The starting design is an antibody Fv modelled against the SH2 domain of the Drosophila melanogaster tyrosine-protein kinase Btk. Nothing here was measured: the structures and the effects of mutations all come from structure prediction.

Target: WYVGDMSRQRAESLLKQGDKEGCFVVRKSSTKGLYTLSLHTKVPQSHVKHYHIKQNARCEYYLSEKHCCETIPDLINYHRHNSGGLACRLKSSP

Starting design: VH: QVQLVQSGAEVKKPGSSVKVSCKASGGIFSLIIISWVRQAPGQGLEWMGGINPSIGKANYAQKFQGRVTITADESTSTAYMELSSLRSEDTAVYYCARGGEYGSGRSHLYWGRGTLVTVSS VL: DIQMTQSPSTLSASVGDRVTITCRASEGIDIYVAWYQQKPGKAPKLLIYKADTLQSGVPSRFSGSRSGTEFTLTISSLQPDDFATYYCQQNRGYIYTFGGGTKVEIK

The two are predicted to dock like this:
């Protein structure tokens, strides 16, 4: 699911082509030192949402301040089981 | 299975530099901090610095600031540590270490075998 | 950099003894302490992370605890395999620091 420097547009095309609810990738953000979660949802219609993965002063990653993780893989694993403000839970990757 | 394979032992003269490599396989190289830790003969562990490979920013212990350079190459899954202006007291085993992907990301879960660097005139 | 003062530097014990090793941080580090075991000629092995969480595959006789800036590794009943050197490490931020180590020797 980690796609490195993939652009927003390539991520959208890849996820829309797969056409699966909860399909996602993690890519480097245009803001240096940050990451973006790109997530496909079909509700209300097929589209890709992009979420900035943030980091707190303790070097922990989060999508919601209610749950912070030491690593990106751990954060992804949490959101497989808890949507936590995402459009849906993370289910699959291309 | 995560594995860290380090470059071979080196013998160096005082005043020179050494660059040790650490090739990672398995797991996600780009997203987990890789650290360099040294141990002089009969001595304790010293944390030298670490890098997040995807960001390319390294952080160094104050003792080594200015002499150590840590880099990473995502395309080869390899981290490097370069120590300049070598002295005899830099004779040590140099380890690379990586955190776990889940829960132990700040800790050193995976270790290379170590690289002996001997500094002698 | 945050200092980790580890004690004792050397400890003699017998199989079956309860062993306690202590680290004190020079400032607040929350729960961000790891403990390592190292045997001669080998790389260290992670035992405990986040002060009290046991790494997978580590025997349950190992435990960690925190009181303020003081952190403790406990071996409830020392086994022959536990004779080694132990290190604490703080990892709260971007700069990590090891304690000086504790060599556990057979009495």
């Amino acid at each position: 699911w980690y796609v490195g420097d993939m652009s927003r547009q390539r991520a959208e095309s890849l996820l829309k082509q797969g056409d699966k609810e909860g399909c996602f990738v993690v890519r480097k953000s245009s803001t240096k030192g940050l990451y973006t979660l790109s997530l496909h949802t079909k509700v209300p219609q097929s589209h890709v949402k992009h979420y900035h993965i943030k980091q707190n002063a303790r070097c922990e990653y989060y999508l919601s301040e209610k749950h912070c993780c030491e690593t990106i893989p751990d954060l992804i694993n949490y959101h497989r089981h808890n949507s936590g403000g995402l459009a849906c839970r993370l289910k699959s990757s291309p | 299975q995560v594995q860290l394979v380090q470059s071979g032992a080196e013998v160096k003269k005082p005043g020179s530099s050494v660059k040790v490599s650490c090739k990672a396989s398995g797991g996600i190289f780009s997203l987990i901090i890789i650290s360099w830790v040294r141990q002089a003969p009969g001595q304790g562990l010293e944390w030298m610095g670490g890098i997040n490979p995807s960001i390319g920013k390294a952080n160094y212990a104050q003792k080594f600031q200015g002499r150590v350079t840590i880099t990473a190459d995502e395309s080869t899954s390899t981290a490097y540590m370069e120590l300049s202006s070598l002295r005899s007291e830099d004779t040590a085993v140099y380890y690379c270490a990586r955190g776990g992907e889940y829960g132990s990301g700040r800790s050193h879960l995976y270790w290379g075998r170590g690289t002996l660097v001997t500094v002698s005139s | 950099d945050i200092q980790m003062t580890q004690s004792p530097s050397t400890l003699s014990a017998s199989v079956g003894d309860r062993v306690t090793i202590t680290c004190r941080a020079s400032e607040g580090i929350d729960i961000y302490v790891a403990w390592y075991q190292q045997k001669p000629g080998k790389a260290p092995k992670l035992l405990i992370y986040k002060a009290d969480t046991l790494q997978s595959g580590v025997p349950s006789r190992f435990s960690g605890s925190r009181s303020g800036t003081e952190f403790t590794l406990t071996i409830s009943s020392l086994q022959p395999d536990d004779f080694a050197t132990y290190y604490c490490q703080q990892n709260r931020g971007y700069i990590y620091t090891f304690g000086g180590g504790t060599k556990v020797e057979i009495k």

Numbering is sequential along each chain. Antibody residues are marked heavy or light, and unmarked residues belong to the target.

Heavy CDR-H1 lies across a largely nonpolar patch formed by Trp1, Tyr2, Tyr35, Thr71, Ile72 and Pro73. Beside it, heavy Ser54 in CDR-H2 hydrogen-bonds to Lys28 and Tyr35. CDR-H3 follows the stretch from Glu70 to Asn77, where a loop enters a helix, and the light chain meets Arg58, Cys59, Glu60 and Glu70. Each variant is built on the running best, initially this design.

What heavy Y102R/light D30S/light G93V does is reduce predicted binding. The variant cannot be placed reliably, so only the original contacts offer clues. It gives up the heavy Tyr102 ring lying against Pro73, Asp74 and Asn77 and the salt bridge from light Asp30 to Arg58, while adding bulk near Cys59.

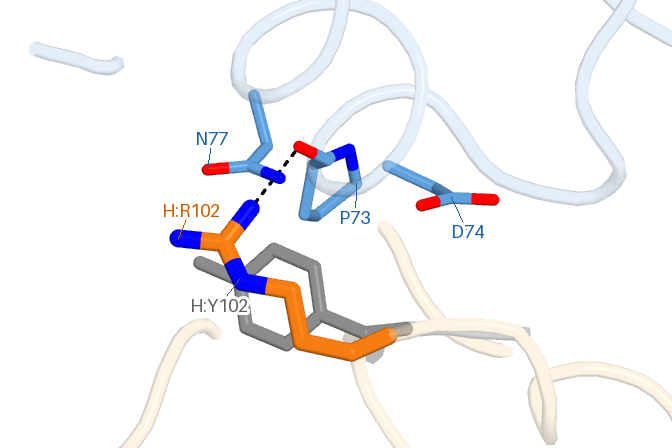
Heavy Y102R with Pro73, Asp74 and Asn77; close-ups show old side chains in gray, new ones in orange and target residues in blue. Throughout, dashed lines are the polar contacts of just the one model drawn; a bond that most other predictions lack is treated as absent in the text.

Variant heavy L31M/heavy R106T/light K50R has far lower predicted affinity than the running best. Its position on the target is uncertain. Heavy Leu31 sat among Trp1, Tyr2, Tyr35 and Ile72, while heavy Arg106 and light Lys50 both paired with Glu70. Threonine cannot form such a salt bridge, although the loss cannot be assigned to one mutation.

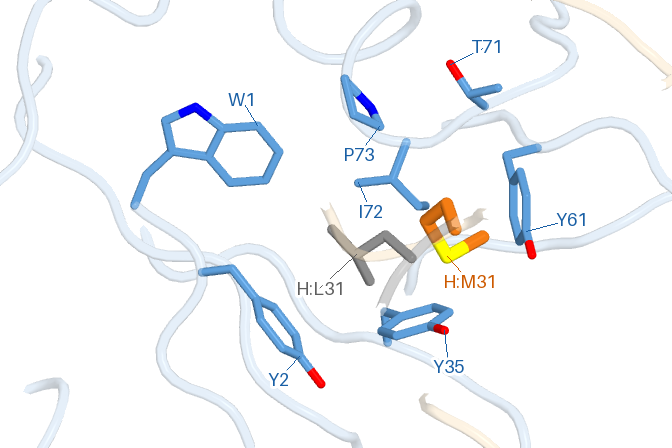
Heavy L31M, overlaid on the earlier pose, with Trp1, Tyr2, Tyr35, Ile72 and neighbouring target residues.

In the presence of heavy I28W/S30I/E101W, modelled binding appears diminished. No dependable complex emerges. The original residues rested against Trp1, Tyr2 and Pro73, respectively, and the heavy Glu101 backbone bonded to Thr71. The bulkier, more hydrophobic replacements may not fit together on this surface.

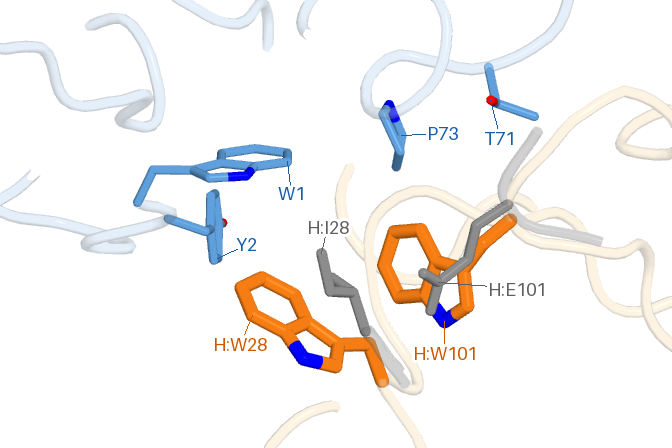
Heavy E101W and I28W with Trp1, Tyr2, Thr71 and Pro73.

What heavy N52L does is boost predicted binding. Both asparagine and leucine at this CDR-H2 position only graze Tyr35 and Tyr61, so the contacts do not explain the gain. A nonpolar side chain may simply suit the aromatic surroundings better. The variant becomes the running best.

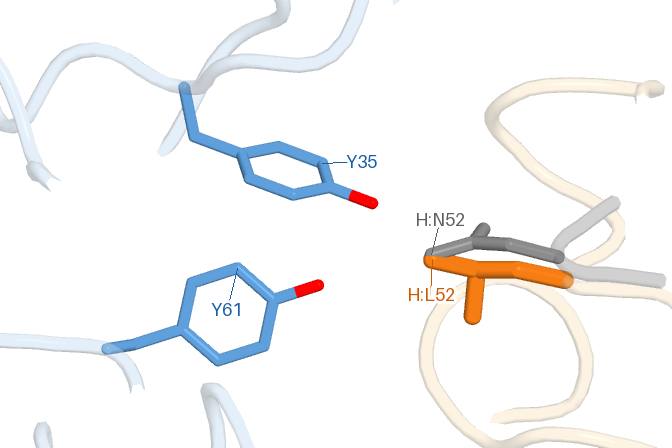
Heavy N52L with Tyr35 and Tyr61.

Variant heavy I55D/heavy K57T/light Y32K has much lower predicted affinity than the running best. Its binding mode is unresolved. Heavy Ile55 lay against Gly33, heavy Lys57 had no persistent contact, and light Tyr32 leaned on Arg58 while hydrogen-bonding to Glu60. All three mutations alter charge, and their effects cannot be separated here.

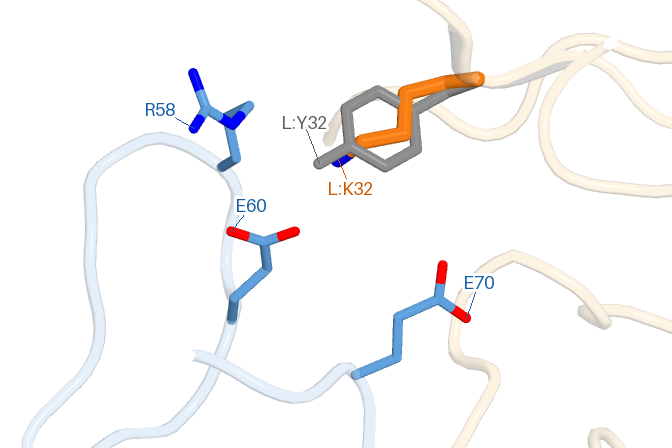
Light Y32K, overlaid on the earlier pose, with Arg58, Glu60 and Glu70.

In the presence of heavy I28Y/G103T/G105L, modelled binding appears greatly diminished. The prediction settles on no clear pose. Besides changing the Trp1 contact, the variant replaces CDR-H3 glycines whose backbones bonded to Asp74 and Glu70. Side chains there may hinder the loop's close approach.

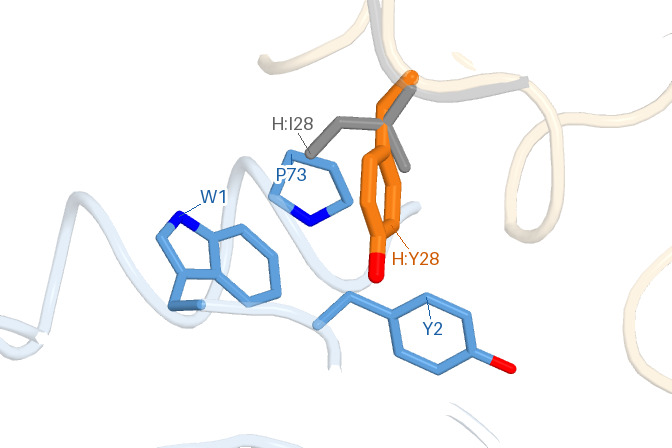
Heavy I28Y, overlaid on the earlier pose, with Trp1, Tyr2 and Pro73.

What heavy I55T/heavy E101D/light Y32K does is sharply reduce predicted binding. Heavy Thr55 keeps the Gly33 contact, and light Lys32 forms salt bridges to Glu60 and Glu70. However, the shorter heavy Asp101 loses touch with Pro73 and Asp74, and heavy Arg106 loses hydrogen bonds to Arg58 and Glu70. The new charge pairs apparently cannot offset a loosened CDR-H3.

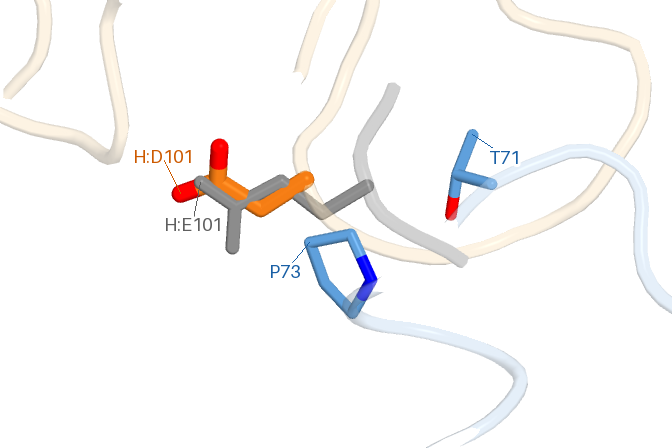
Heavy E101D with Thr71 and Pro73.

Variant heavy I55D/heavy R106H/light Y32K has higher predicted affinity than the running best. Heavy His106 trades arginine's bond to the Arg58 backbone for bonds to the backbones of Cys59 and Glu70, and nestles against both. Light Lys32 bridges to Glu60 and Glu70, light Lys50 loses its Glu70 salt bridge, and heavy Asp55 only brushes the target. Light Y32K previously fared poorly alongside heavy Arg106, so the smaller, mostly neutral histidine may relieve crowding of positive charges. All three mutations are carried forward.

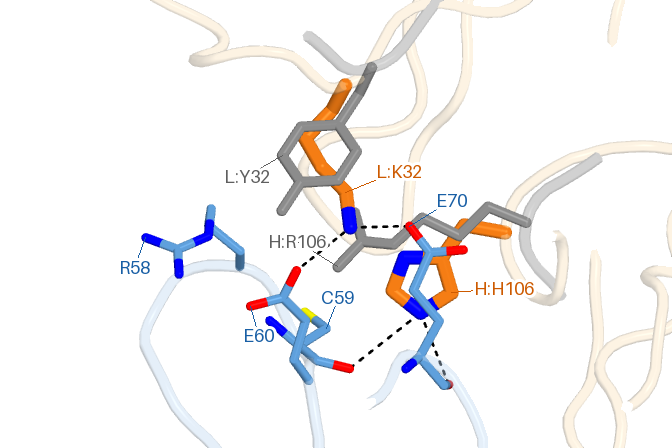
Heavy R106H and light Y32K with Arg58, Cys59, Glu60 and Glu70.

In the presence of heavy S54W/light K32W/light Y94W, modelled binding appears strongly diminished. No trustworthy placement is found. Tryptophan removes the heavy Ser54 hydroxyl beside Tyr35, the light Lys32 charge between the glutamates, and the hydroxyl of light Tyr94, which bonded to Gln55. Large rings probably substitute poorly for these polar contacts.

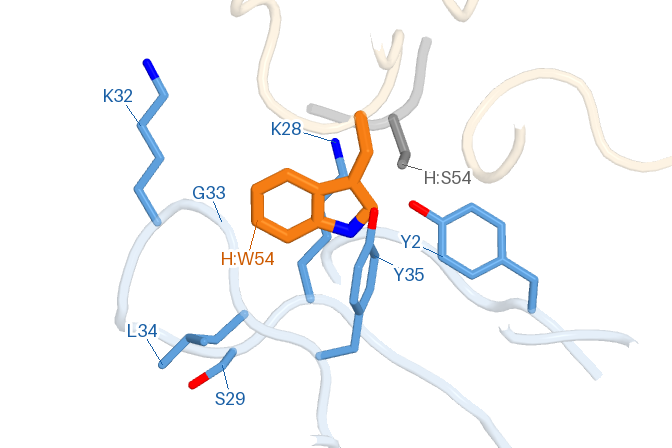
Heavy S54W with Tyr2, Lys28, Tyr35 and the residues around Gly33.

What heavy G105R/light K32Y/light G93I does is greatly reduce predicted binding. The pose is again uncertain. Restoring tyrosine forfeits the light Lys32 salt bridges, and long or branched side chains replace glycines next to Glu70 and Cys59, where room may be limited.

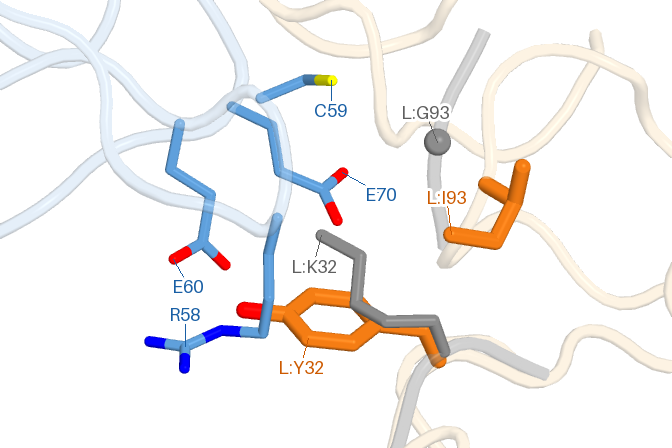
Light K32Y and G93I, overlaid on the earlier pose, with Arg58, Cys59, Glu60 and Glu70.

Variant heavy I32V/heavy D55T/light K32R has lower predicted affinity than the running best. The shorter heavy Val32 no longer reaches Thr71 and Pro73, and heavy Tyr102 also slips off Pro73. Heavy Thr55 rests on Gly33. Light Arg32 keeps both salt bridges and bonds to the Arg58 backbone, but brings its charge close to that of Arg58. Poorer packing and repulsion could both contribute.

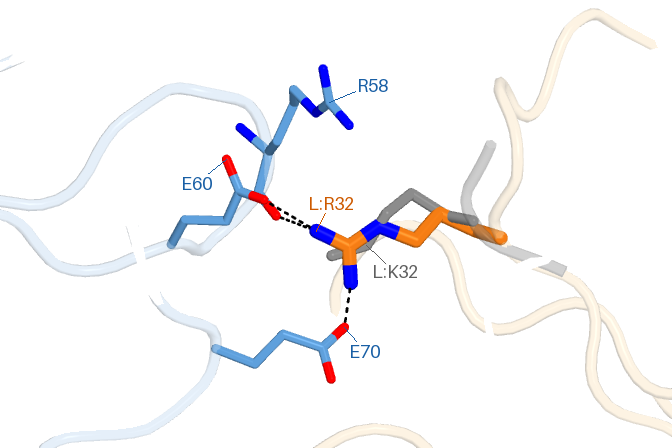
Light K32R with Arg58, Glu60 and Glu70.

In the presence of heavy I28T/heavy G105N/light Y94H, modelled binding appears greatly diminished. Heavy Thr28 contacts Pro73 instead of Trp1, and light His94 stays on Cys59 but loses the Gln55 bond. Heavy Asn105 keeps the backbone bond to Glu70, lies against Glu70, Thr71 and Asp74, and hydrogen-bonds to Thr71. Added contacts evidently need not make a better design.

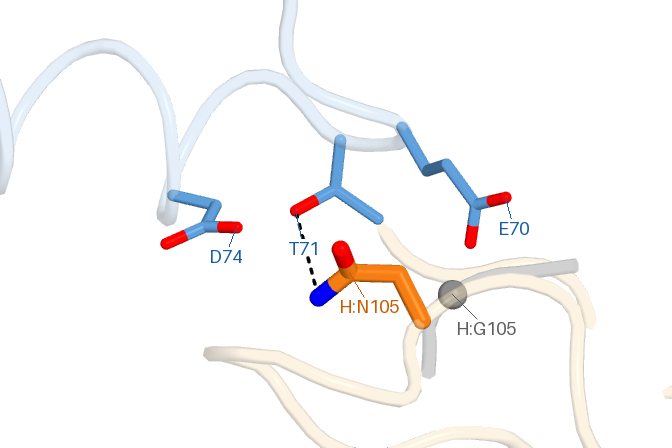
Heavy G105N with Glu70, Thr71 and Asp74.

What heavy L31Y does is sharply reduce predicted binding. Tyrosine retains Tyr35, Ile72 and Pro73 and gains a backbone bond to Tyr61, but loses Trp1 and Tyr2. The pose shifts, and heavy Ile28, Ser30 and Ile32 let go of Trp1, Tyr2 and Pro73, respectively. The ring seems too large for the site leucine fills, displacing CDR-H1.

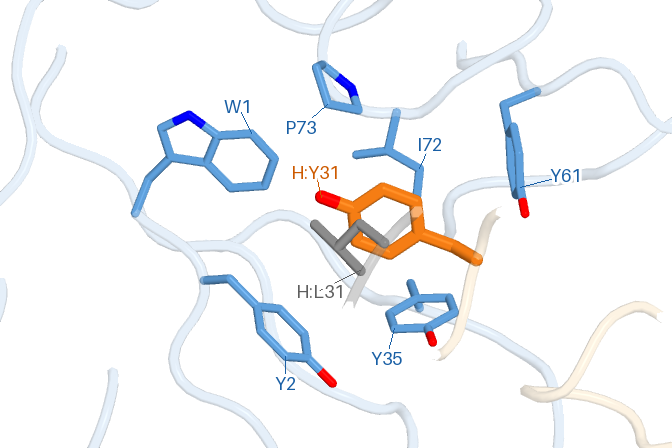
Heavy L31Y with Trp1, Tyr2, Tyr35, Tyr61, Ile72 and Pro73.

Variant heavy I28M/K57T/H108L has higher predicted affinity than the running best. Flexible, nonpolar heavy Met28 preserves the Trp1 contact. Heavy Thr57 gains a hydrogen bond to the target's Lys32, which the former lysine may have repelled. Heavy position 108 has no lasting target contact before or after. No mutation can be credited alone, and all are kept. The running best now includes the whole of heavy I55D/heavy K57T/light Y32K, which fared poorly in an earlier background.

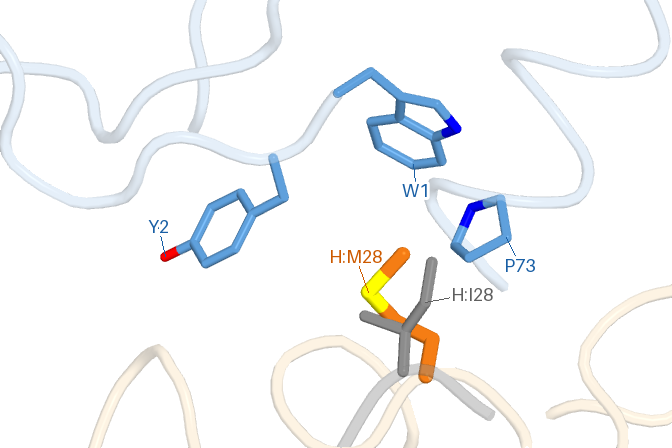
Heavy I28M with Trp1, Tyr2 and Pro73.

In the presence of heavy S104T, modelled binding appears diminished. Serine only skimmed Glu70, and threonine makes no stable contact. The losses fall on its neighbours: heavy Gly105 loses its backbone bond to Glu70, and heavy His106 leaves Cys59. The branched side chain probably alters the shape of CDR-H3.

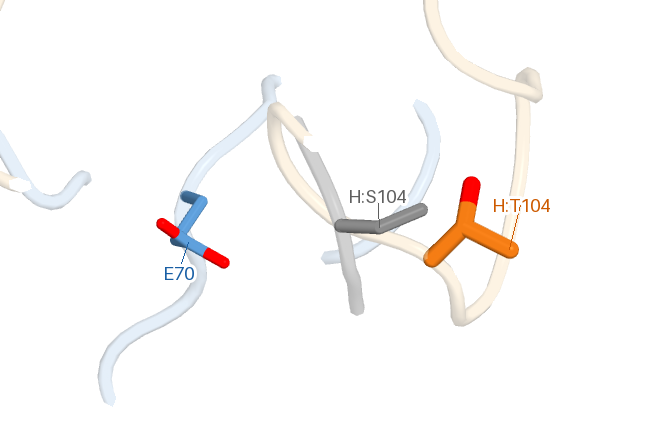
Heavy S104T with Glu70.

What heavy T57I/heavy Y102G/light D30S does is reduce predicted binding. Isoleucine cannot keep the side-chain hydrogen bond to the target's Lys32, glycine removes the ring covering Pro73, Asp74 and Asn77, and serine gives up the Arg58 salt bridge. Heavy Gly103 also loses its bond to Asp74. A salt bridge regained between heavy Glu74 and Lys28 apparently does not compensate.

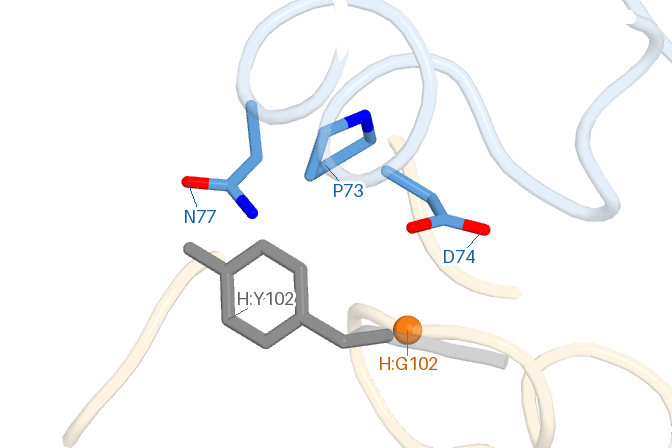
Heavy Y102G with Pro73, Asp74 and Asn77.

The best design overall carries heavy I28M/N52L/I55D/K57T/R106H/H108L and light Y32K. It is predicted to bind far better than the start, and its interface is modelled with confidence. In this complex, heavy Asp55 forms a salt bridge with the target's Lys32 and bonds to the Gly33 backbone.

Final design: VH: QVQLVQSGAEVKKPGSSVKVSCKASGGMFSLIIISWVRQAPGQGLEWMGGILPSDGTANYAQKFQGRVTITADESTSTAYMELSSLRSEDTAVYYCARGGEYGSGHSLLYWGRGTLVTVSS VL: DIQMTQSPSTLSASVGDRVTITCRASEGIDIKVAWYQQKPGKAPKLLIYKADTLQSGVPSRFSGSRSGTEFTLTISSLQPDDFATYYCQQNRGYIYTFGGGTKVEIK

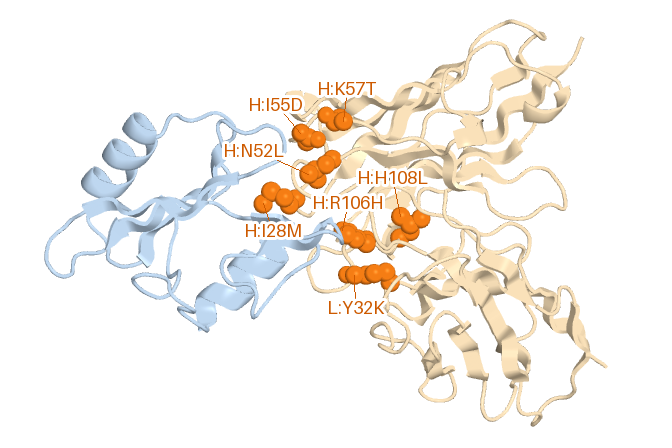
The final complex, with the target in pale blue, the antibody in pale orange and side chains that differ from the start as orange spheres.

The predictions favor moderately sized nonpolar side chains on the patch around Trp1, Tyr35 and Pro73: leucine at heavy 31, with methionine at heavy 28, isoleucine at heavy 32 and leucine nearby at heavy 52. Along Glu70 to Asn77, they favor a CDR-H3 that bonds through its backbone, with heavy Glu101, the ring of heavy Tyr102, a small Gly-Ser-Gly at heavy 103 to 105, and heavy His106 against Cys59 and Glu70.

The polar contacts favor matched partners: heavy Ser54 for Tyr35, heavy Asp55 and Thr57 for the target's Lys32, light Asp30 for Arg58, light Tyr94 for Gln55, and light Lys32 for Glu60 and Glu70, the last only when accompanied by heavy His106. The models disfavor tyrosine at heavy 31, threonine at heavy 104 and, less certainly, larger residues at the CDR-H3 glycines, multiple tryptophans and crowded positive charge near Arg58. Since most mutations came in groups, the firmest evidence concerns heavy positions 31, 52 and 104.